# Tuning an antibody Fv against peptidyl-tRNA hydrolase

How can an antibody grip a site where greasy side chains alternate with polar groups? This insect (Pterygota) peptidyl-tRNA hydrolase presents an N-terminal loop rich in leucine and phenylalanine, beside a helix end that exposes an asparagine. A binder must cover the hydrocarbon without depriving polar atoms of partners. All structures and binding effects here are computed by structure prediction rather than measured.

Target sequence: MLFFSKPLKLVVVIRVDLKLTKGKTASQAAHAAVSCFKKALDTKESVAMKWFNLGQPKIVLKVDTEDEIMNLRQKAIDSDLVTALIRDAGRTQIASNTVTCLGIGPDYDEKIDAIVKDLKLL

Starting Fv: VH: EVQLVESGGGLVQPGGSLRLSCVASGFTFSGSPMNWVRQAPGKGLEWLSYISRNSLEIYYADSVKGRFTISRDNAKNSMYLQMNSLRAEDTAVYYCVRAVIRRLPSLVAQNLESWGQGTLVTVSS VL: DIVMTQSPLSLPVTPGEPASISCRSSQSLVFDDYNILDWYLQKPGQSPQLLIYLASNRLSGVPDRFSGSGSGTDFTLKISRVEAEDVGVYYCMQFYESRTFGQGTRLEIK

Predicted complex (target, then binder):
């Protein structure tokens, strides 16, 4: 099936409770997308290349807590999805990095939607 | 307006080589997968080759595999077909063809929407 | 390998009359609810142009006298009233596996 496929996407889930600026939100989402694609090239090359060559659809969703991010991450790993957990060291006053967002994919829409379809768009 | 202009066709002897070029304008070339299709005189259409946007996926029809090499240079808005070990049956008009990625419910498809005017290759003693 | 067979190969038509072109594939072209088949017209001295995509969808700018139908292995292109500008060779093309064109149907005005 060289010239058609089922739809693919990459999802980024942002923590809106952190109240990041628009610019910081954009840069963190970009970091997640690049990290996901790099990992997918190494482990799921055919899926990664199909997503890339078919227009690279990206969806940005939101959650309110770190616990939600970590739960989604575990579900994605258990479903054999590529993930990228993004941290911002400049956001914490304690000696730990703050989780800002989670990238999932690229992969087929139906596989990702099993995990994220009930989340709201940013 | 989308334009695709092929060049490099001509007369060549069997066993010879030619390099075809296609220059694109009127769209974001780096966003489109590209194809070569040929038509022998008085005959039908034959798909020959495909190249993805980033050149990392390349496919050939069995009739030309191992003899023809597709490539692209996105900085020059150009696609190429290097043709080696040419045979009489390779005599044809060669078309540069842009695929459009179409997104529908439950399907992503590539349709051959924009065609150049073609360049004639004649392989004859 | 998917074989595409068109009939008739030559189709003389009186202007104003309907025309119908058949295309059959050696395998089903169905994927979910979609038929993975396109139709092209090559007018005399011109490059091919896409008319119908995914069996039944007219490309923008294609007159509504053109319609595509069929499913699975049997497809039809119809012209409700042939005009002089419709002269040329019509090709179906499957892209379920690779890309393969039919032999073409030459439409001529008698």
């Amino acid at each position: 099936m060289l010239f058609f496929s089922k739809p693919l996407k990459l999802v980024v889930v942002i923590r809106v409770d952190l109240k990041l600026t628009k610019g910081k939100t954009a840069s963190q989402a970009a970091h997640a997308a690049v990290s996901c694609f790099k990992k997918a090239l190494d482990t799921k090359e055919s899926v990664a290349m199909k997503w890339f060559n078919l227009g690279q659809p990206k969806i940005v969703l939101k959650v309110d807590t770190e616990d939600e991010i970590m739960n989604l991450r575990q579900k994605a790993i258990d479903s054999d999805l590529v993930t990228a957990l993004i941290r911002d060291a400049g956001r914490t006053q304690i000696a730990s990095n703050t989780v800002t967002c989670l990238g999932i994919g690229p992969d087929y829409d139906e596989k990702i939607d099993a995990i994220v379809k009930d989340l709201k768009l940013l | 307006e989308v334009q695709l202009v092929e060049s490099g066709g001509g007369l060549v002897q069997p066993g010879g080589s030619l390099r075809l070029s296609c220059v694109a304008s009127g769209f974001t070339f780096s966003g489109s997968p590209m194809n070569w299709v040929r038509q022998a005189p008085g005959k039908g259409l034959e798909w020959l080759s495909y190249i993805s946007r980033n050149s990392l996926e390349i496919y050939y029809a069995d009739s030309v595999k191992g003899r023809f090499t597709i490539s692209r240079d996105n900085a020059k808005n150009s696609m190429y077909l290097q043709m080696n070990s040419l045979r009489a049956e390779d005599t044809a008009v060669y078309y540069c063809v842009r695929a459009v990625i179409r997104r529908l419910p439950s399907l992503v498809a590539q349709n051959l929407e924009s065609w150049g005017q073609g360049t004639l290759v004649t392989v004859s003693s | 390998d998917i074989v595409m067979t068109q009939s008739p190969l030559s189709l003389p038509v009186t202007p104003g009359e309907p025309a119908s072109i058949s295309c059959r594939s050696s395998q089903s072209l169905v994927f979910d609810d979609y038929n993975i088949l396109d139709w092209y017209l090559q007018k005399p001295g011109q490059s091919p142009q896409l008319l119908i995509y995914l069996a039944s969808n007219r490309l923008s700018g294609v007159p509504d006298r053109f319609s595509g139908s069929g499913s699975g292995t049997d497809f039809t292109l119809k012209i409700s009233r042939v005009e002089a500008e419709d002269v040329g060779v019509y090709y179906c093309m499957q892209f379920y596996e690779s890309r393969t064109f039919g032999q073409g149907t030459r439409l001529e005005i008698k």

Numbering is sequential along each chain, and binder residues carry the label VH or VL. Each variant is compared with the parent sequence, the best design up to that point.

## VH Q110->L and VL S98->F

The computed effect of this pair is positive for binding. In CDR-H3, VH L110 keeps glutamine's backbone hydrogen bond to target F3 and its contacts with target F3 and L54, but offers those nonpolar neighbours hydrocarbon in place of an amide. In CDR-L3, VL S98 only grazes target F3, whereas phenylalanine reaches target L2. Either change could help, and both enter the parent sequence.

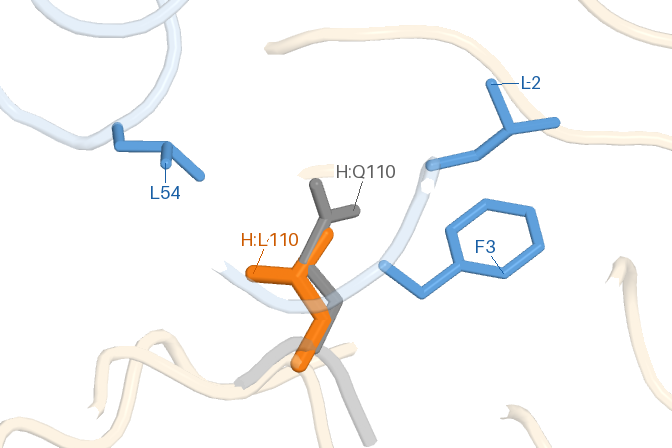
VH Q110->L near target L2, F3 and L54, with the old side chain gray, the new one orange and target residues blue. These views use one predicted model apiece and draw its polar contacts as dashes; the discussion ignores those that don't recur across predictions.

## VH S52->N and VH S106->N

With these substitutions applied, binding is presumably maintained. In CDR-H2, VH N52 turns a simple contact with target N53 into a hydrogen bond. However, VH E57 loses its own bond to that residue, while VH N54 and L56 release target F52 and M49, so gains and losses may cancel. VH 106, in CDR-H3, stays at the fringe of target S5, K6 and P7. The parent sequence stands.

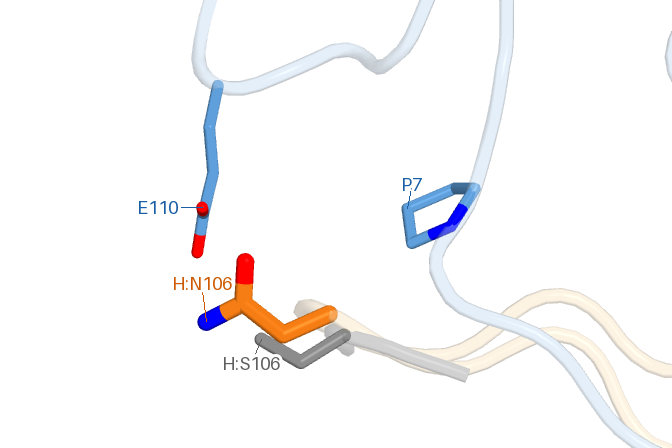
VH S106->N with target P7 and E110.

## VL F98->G

In this variant, the predicted association is about as strong as in the parent sequence. Glycine gives up the contact with target L2 and merely brushes target F3. The ring thus seems dispensable, which suggests that VH L110 supplies the earlier gain. The parent sequence keeps VL F98.

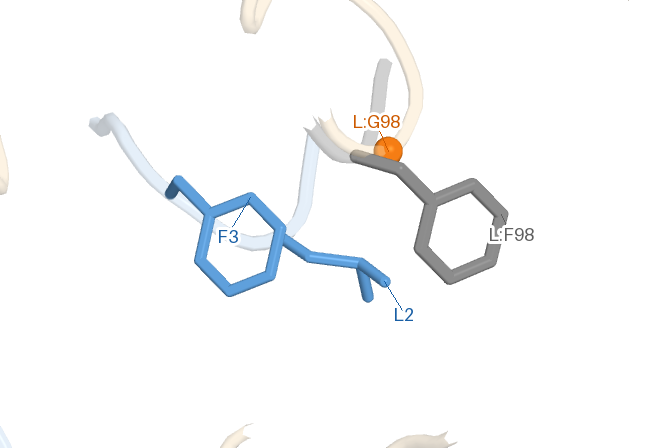
VL F98->G beside target L2 and F3.

## VH Y59->K and VL D32->E

The predicted classification for this pair is affinity-neutral. In CDR-H2, VH K59 retains tyrosine's contact with target L2 but not with target F3. In CDR-L1, the longer VL E32 preserves the salt bridge to target K6 and also lies against it. VH Y50 and E57 gain contact with target L2 as VL F98 loses it, and VL F31 reaches target S5. Contacts appear simply redistributed, and neither substitution is kept.

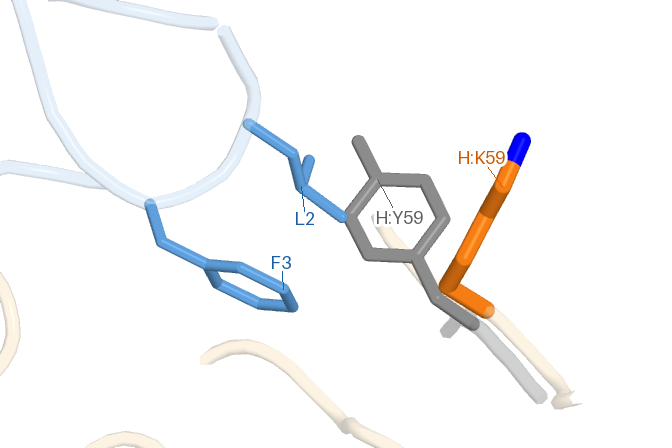
VH Y59->K beside target L2 and F3.

## VL I36->L

Relative to the parent sequence, modelled binding deteriorates. Both isomers touch target F4 from CDR-L1, so the contacts do not explain the decline. Moving the branch point away from the backbone may spoil the local fit. Isoleucine stays.

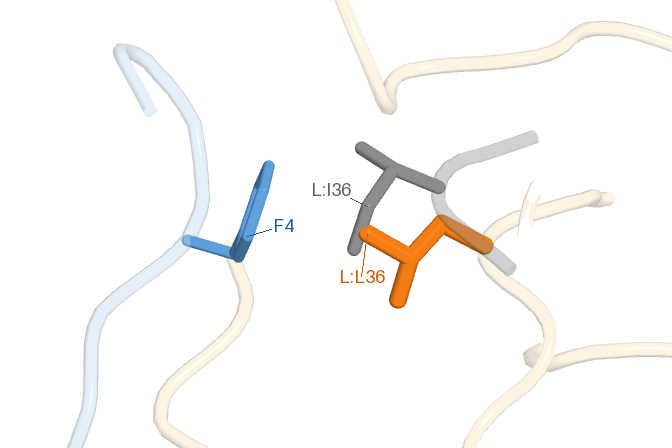
VL I36->L next to target F4.

## VH E57->H and VH R103->S

This variant is expected to fall far short of the parent sequence in binding. In the parent, VH E57 hydrogen-bonds to target N53, while VH R103 in CDR-H3 bonds to the backbone of target L54 and rests against target P57. The variant cannot be placed reliably, so its contacts are unknown. Replacing both charged side chains plausibly removes anchorage at the helix end, although their separate roles are unresolved. The pair is discarded.

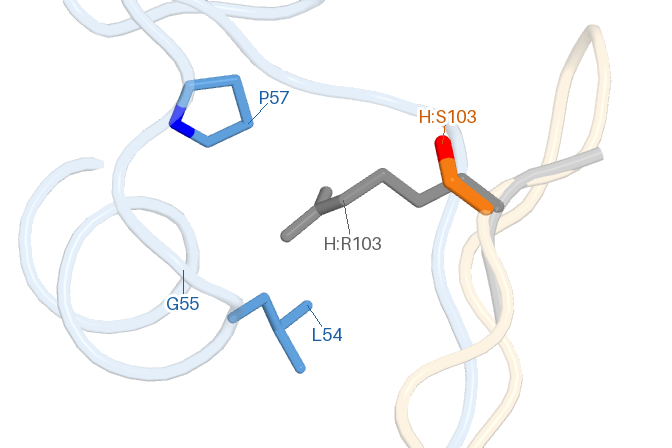
VH R103->S near target L54, G55 and P57, with the variant superimposed on the earlier design's pose.

## VH R53->Y and VL R99->K

The computed effect here is essentially flat for binding. VH R53, in CDR-H2, only skims the helix end. Tyrosine meets target N53 and hydrogen-bonds to target Q56 and the backbone of target F52. In CDR-L3, VL K99 touches target F3 as arginine does. The new bonds bring no evident net benefit, perhaps because they replace bonds to water. The parent sequence is unchanged.

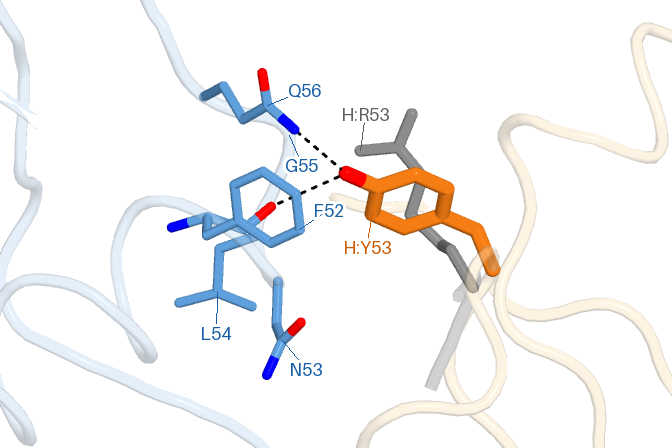
VH R53->Y with target F52, N53, L54, G55 and Q56.

## VH N54->M and VL F95->V

With this pair in place, binding is presumably reduced. VH M54 still touches target F52 but lacks asparagine's hydrogen bond to target N53. In CDR-L3, the smaller VL V95 keeps target F3 and loses target F4. Either loss may matter, and new contacts from VH R53 to the target F52 backbone and from VH E57 to target M49 apparently do not compensate. Neither substitution is adopted.

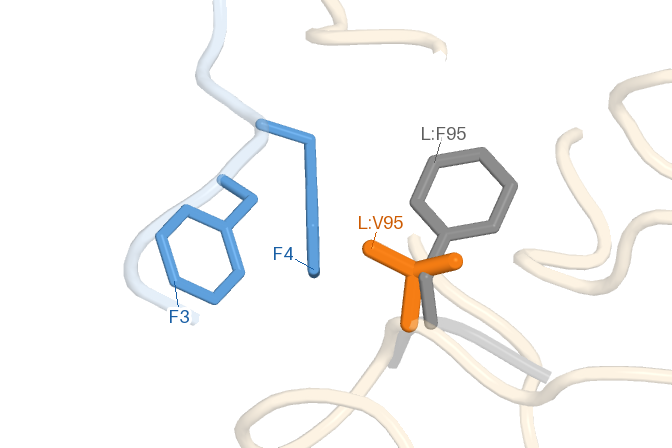
VL F95->V beside target F3 and F4.

## VH S52->G and VL R99->K

In this variant, the modelled association is weaker than in the parent sequence. VH G52 has little contact with target N53, and VH N54 loses its hydrogen bond there. VL K99 again touches target F3. Because that lysine also occurs in a neutral variant, glycine is the likelier cause, though it is not tested alone. Both are set aside.

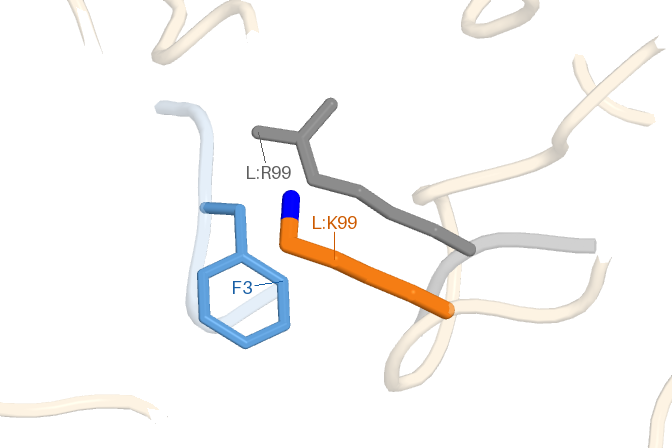
VL R99->K next to target F3.

## VL I36->V

This substitution is predicted to be affinity-neutral. Valine retains the contact with target F4, although VH L110 slips away from target L54. Unlike leucine, valine shares isoleucine's branching at the beta carbon, suggesting that shape matters more here than size. The parent sequence retains isoleucine.

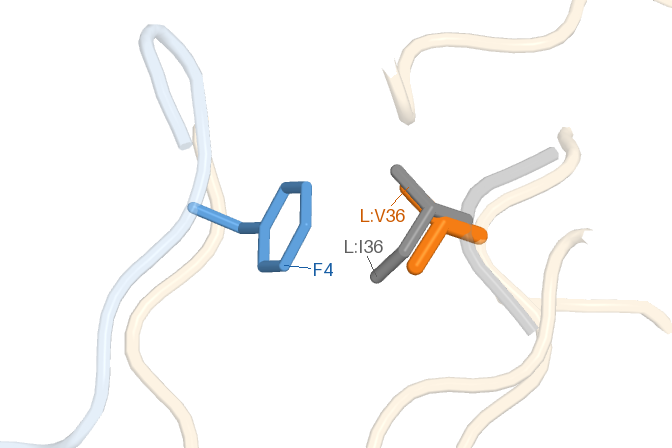
VL I36->V next to target F4.

## VH L56->N

Relative to the parent sequence, modelled binding improves. Asparagine preserves leucine's contact with target M49 and adds a hydrogen bond to target N53, while VH N54 relinquishes its own. An amide can both donate and accept hydrogen bonds, and this CDR-H2 position may be better placed to pair with the target's amide. VH N56 joins the parent sequence.

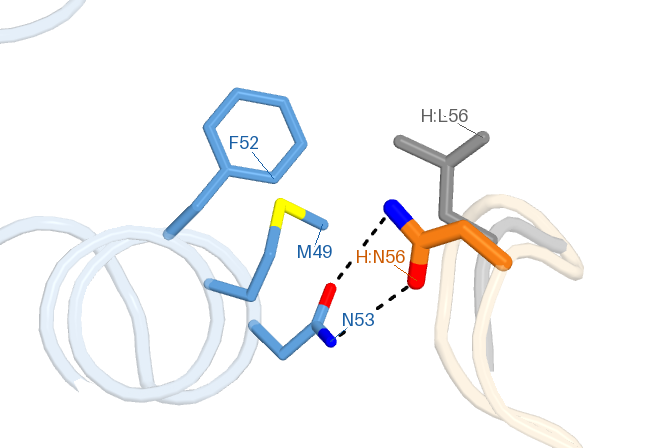
VH L56->N among target M49, F52 and N53.

## VH R53->L and VH S55->G

Given these substitutions, the variant is expected to surpass the parent sequence in binding. VH L53 settles against target N53, which arginine scarcely reaches. VH 55 has no persistent target contact with either residue, though glycine may ease the CDR-H2 turn. Meanwhile, VH N56 loses target M49, VH L110 loses target L54, and VL F95 loses target F4. The contacts alone do not account for the gain, and credit cannot be divided. Both substitutions are carried forward.

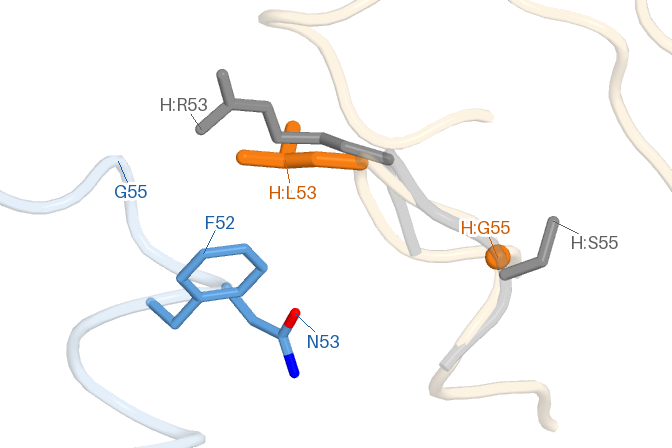
VH R53->L and VH S55->G near target F52, N53 and G55.

## VH S106->G and VL Y96->F

The computed outcome for this pair is little change in binding. VH 106 remains peripheral to target S5, K6 and P7. In CDR-L3, VL F96 meets target F4 as tyrosine does, so the hydroxyl seems unnecessary. The parent sequence stands.

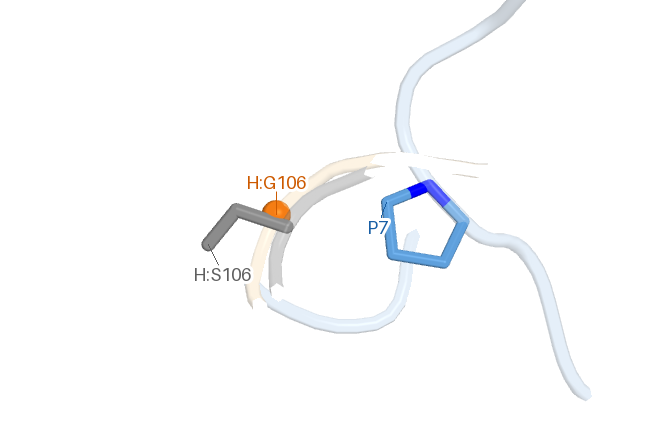
VH S106->G near target P7.

## VH S106->G and VL F98->G

With both glycines introduced, binding is presumably maintained. VH G106 again only skirts the target loop. VL G98 gives up target L2, and VL F31 loses target M1, suggesting that the target's extreme N terminus contributes little. Neither substitution is retained.

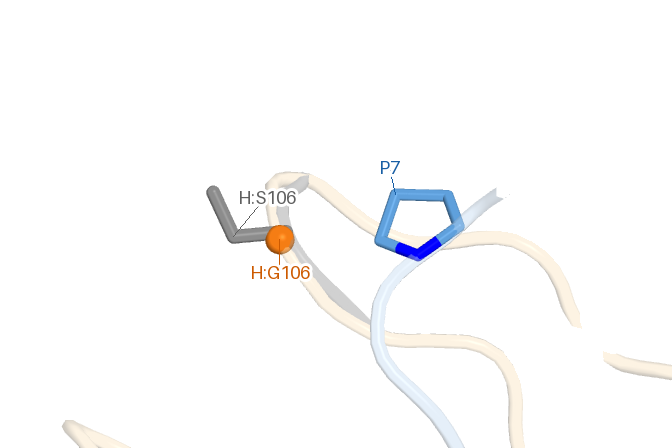
VH S106->G shown with target P7.

## What the predictions favor at this site

The best design combines VH R53->L, S55->G, L56->N and Q110->L with VL S98->F. Its interface is modelled confidently, and its predicted binding is far better than that of the starting Fv.

Final Fv: VH: EVQLVESGGGLVQPGGSLRLSCVASGFTFSGSPMNWVRQAPGKGLEWLSYISLNGNEIYYADSVKGRFTISRDNAKNSMYLQMNSLRAEDTAVYYCVRAVIRRLPSLVALNLESWGQGTLVTVSS VL: DIVMTQSPLSLPVTPGEPASISCRSSQSLVFDDYNILDWYLQKPGQSPQLLIYLASNRLSGVPDRFSGSGSGTDFTLKISRVEAEDVGVYYCMQFYEFRTFGQGTRLEIK

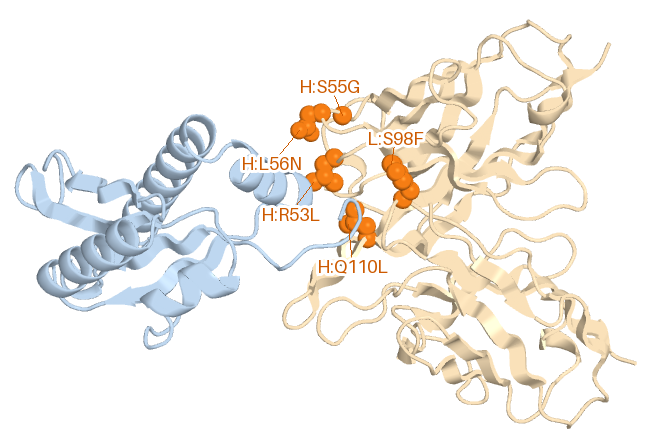
The final complex, with the target pale blue, the binder pale orange and side chains that differ from the start as orange spheres.

Around target F3 and F4, the predictions favor a largely nonpolar cradle: aromatic rings at VH 47, 50 and 59 and VL 31, 95 and 96, leucines at VH 107 and 110, and a beta-branched residue at VL 36. VH V108 and L110 hold the target loop through backbone hydrogen bonds, and an acid at VL 32 pairs with target K6.

At the helix end, they favor an amide at VH 56 to bond with target N53, with VH S52, N54, E57 and R103 retained and VH L53 and G55 adopted together. VH 106 and VL 98 appear tolerant.

They disfavor leucine at VL 36, the pairs VH N54->M with VL F95->V and VH S52->G with VL R99->K, and above all VH E57->H with VH R103->S. Extra contacts alone do not ensure better predicted binding.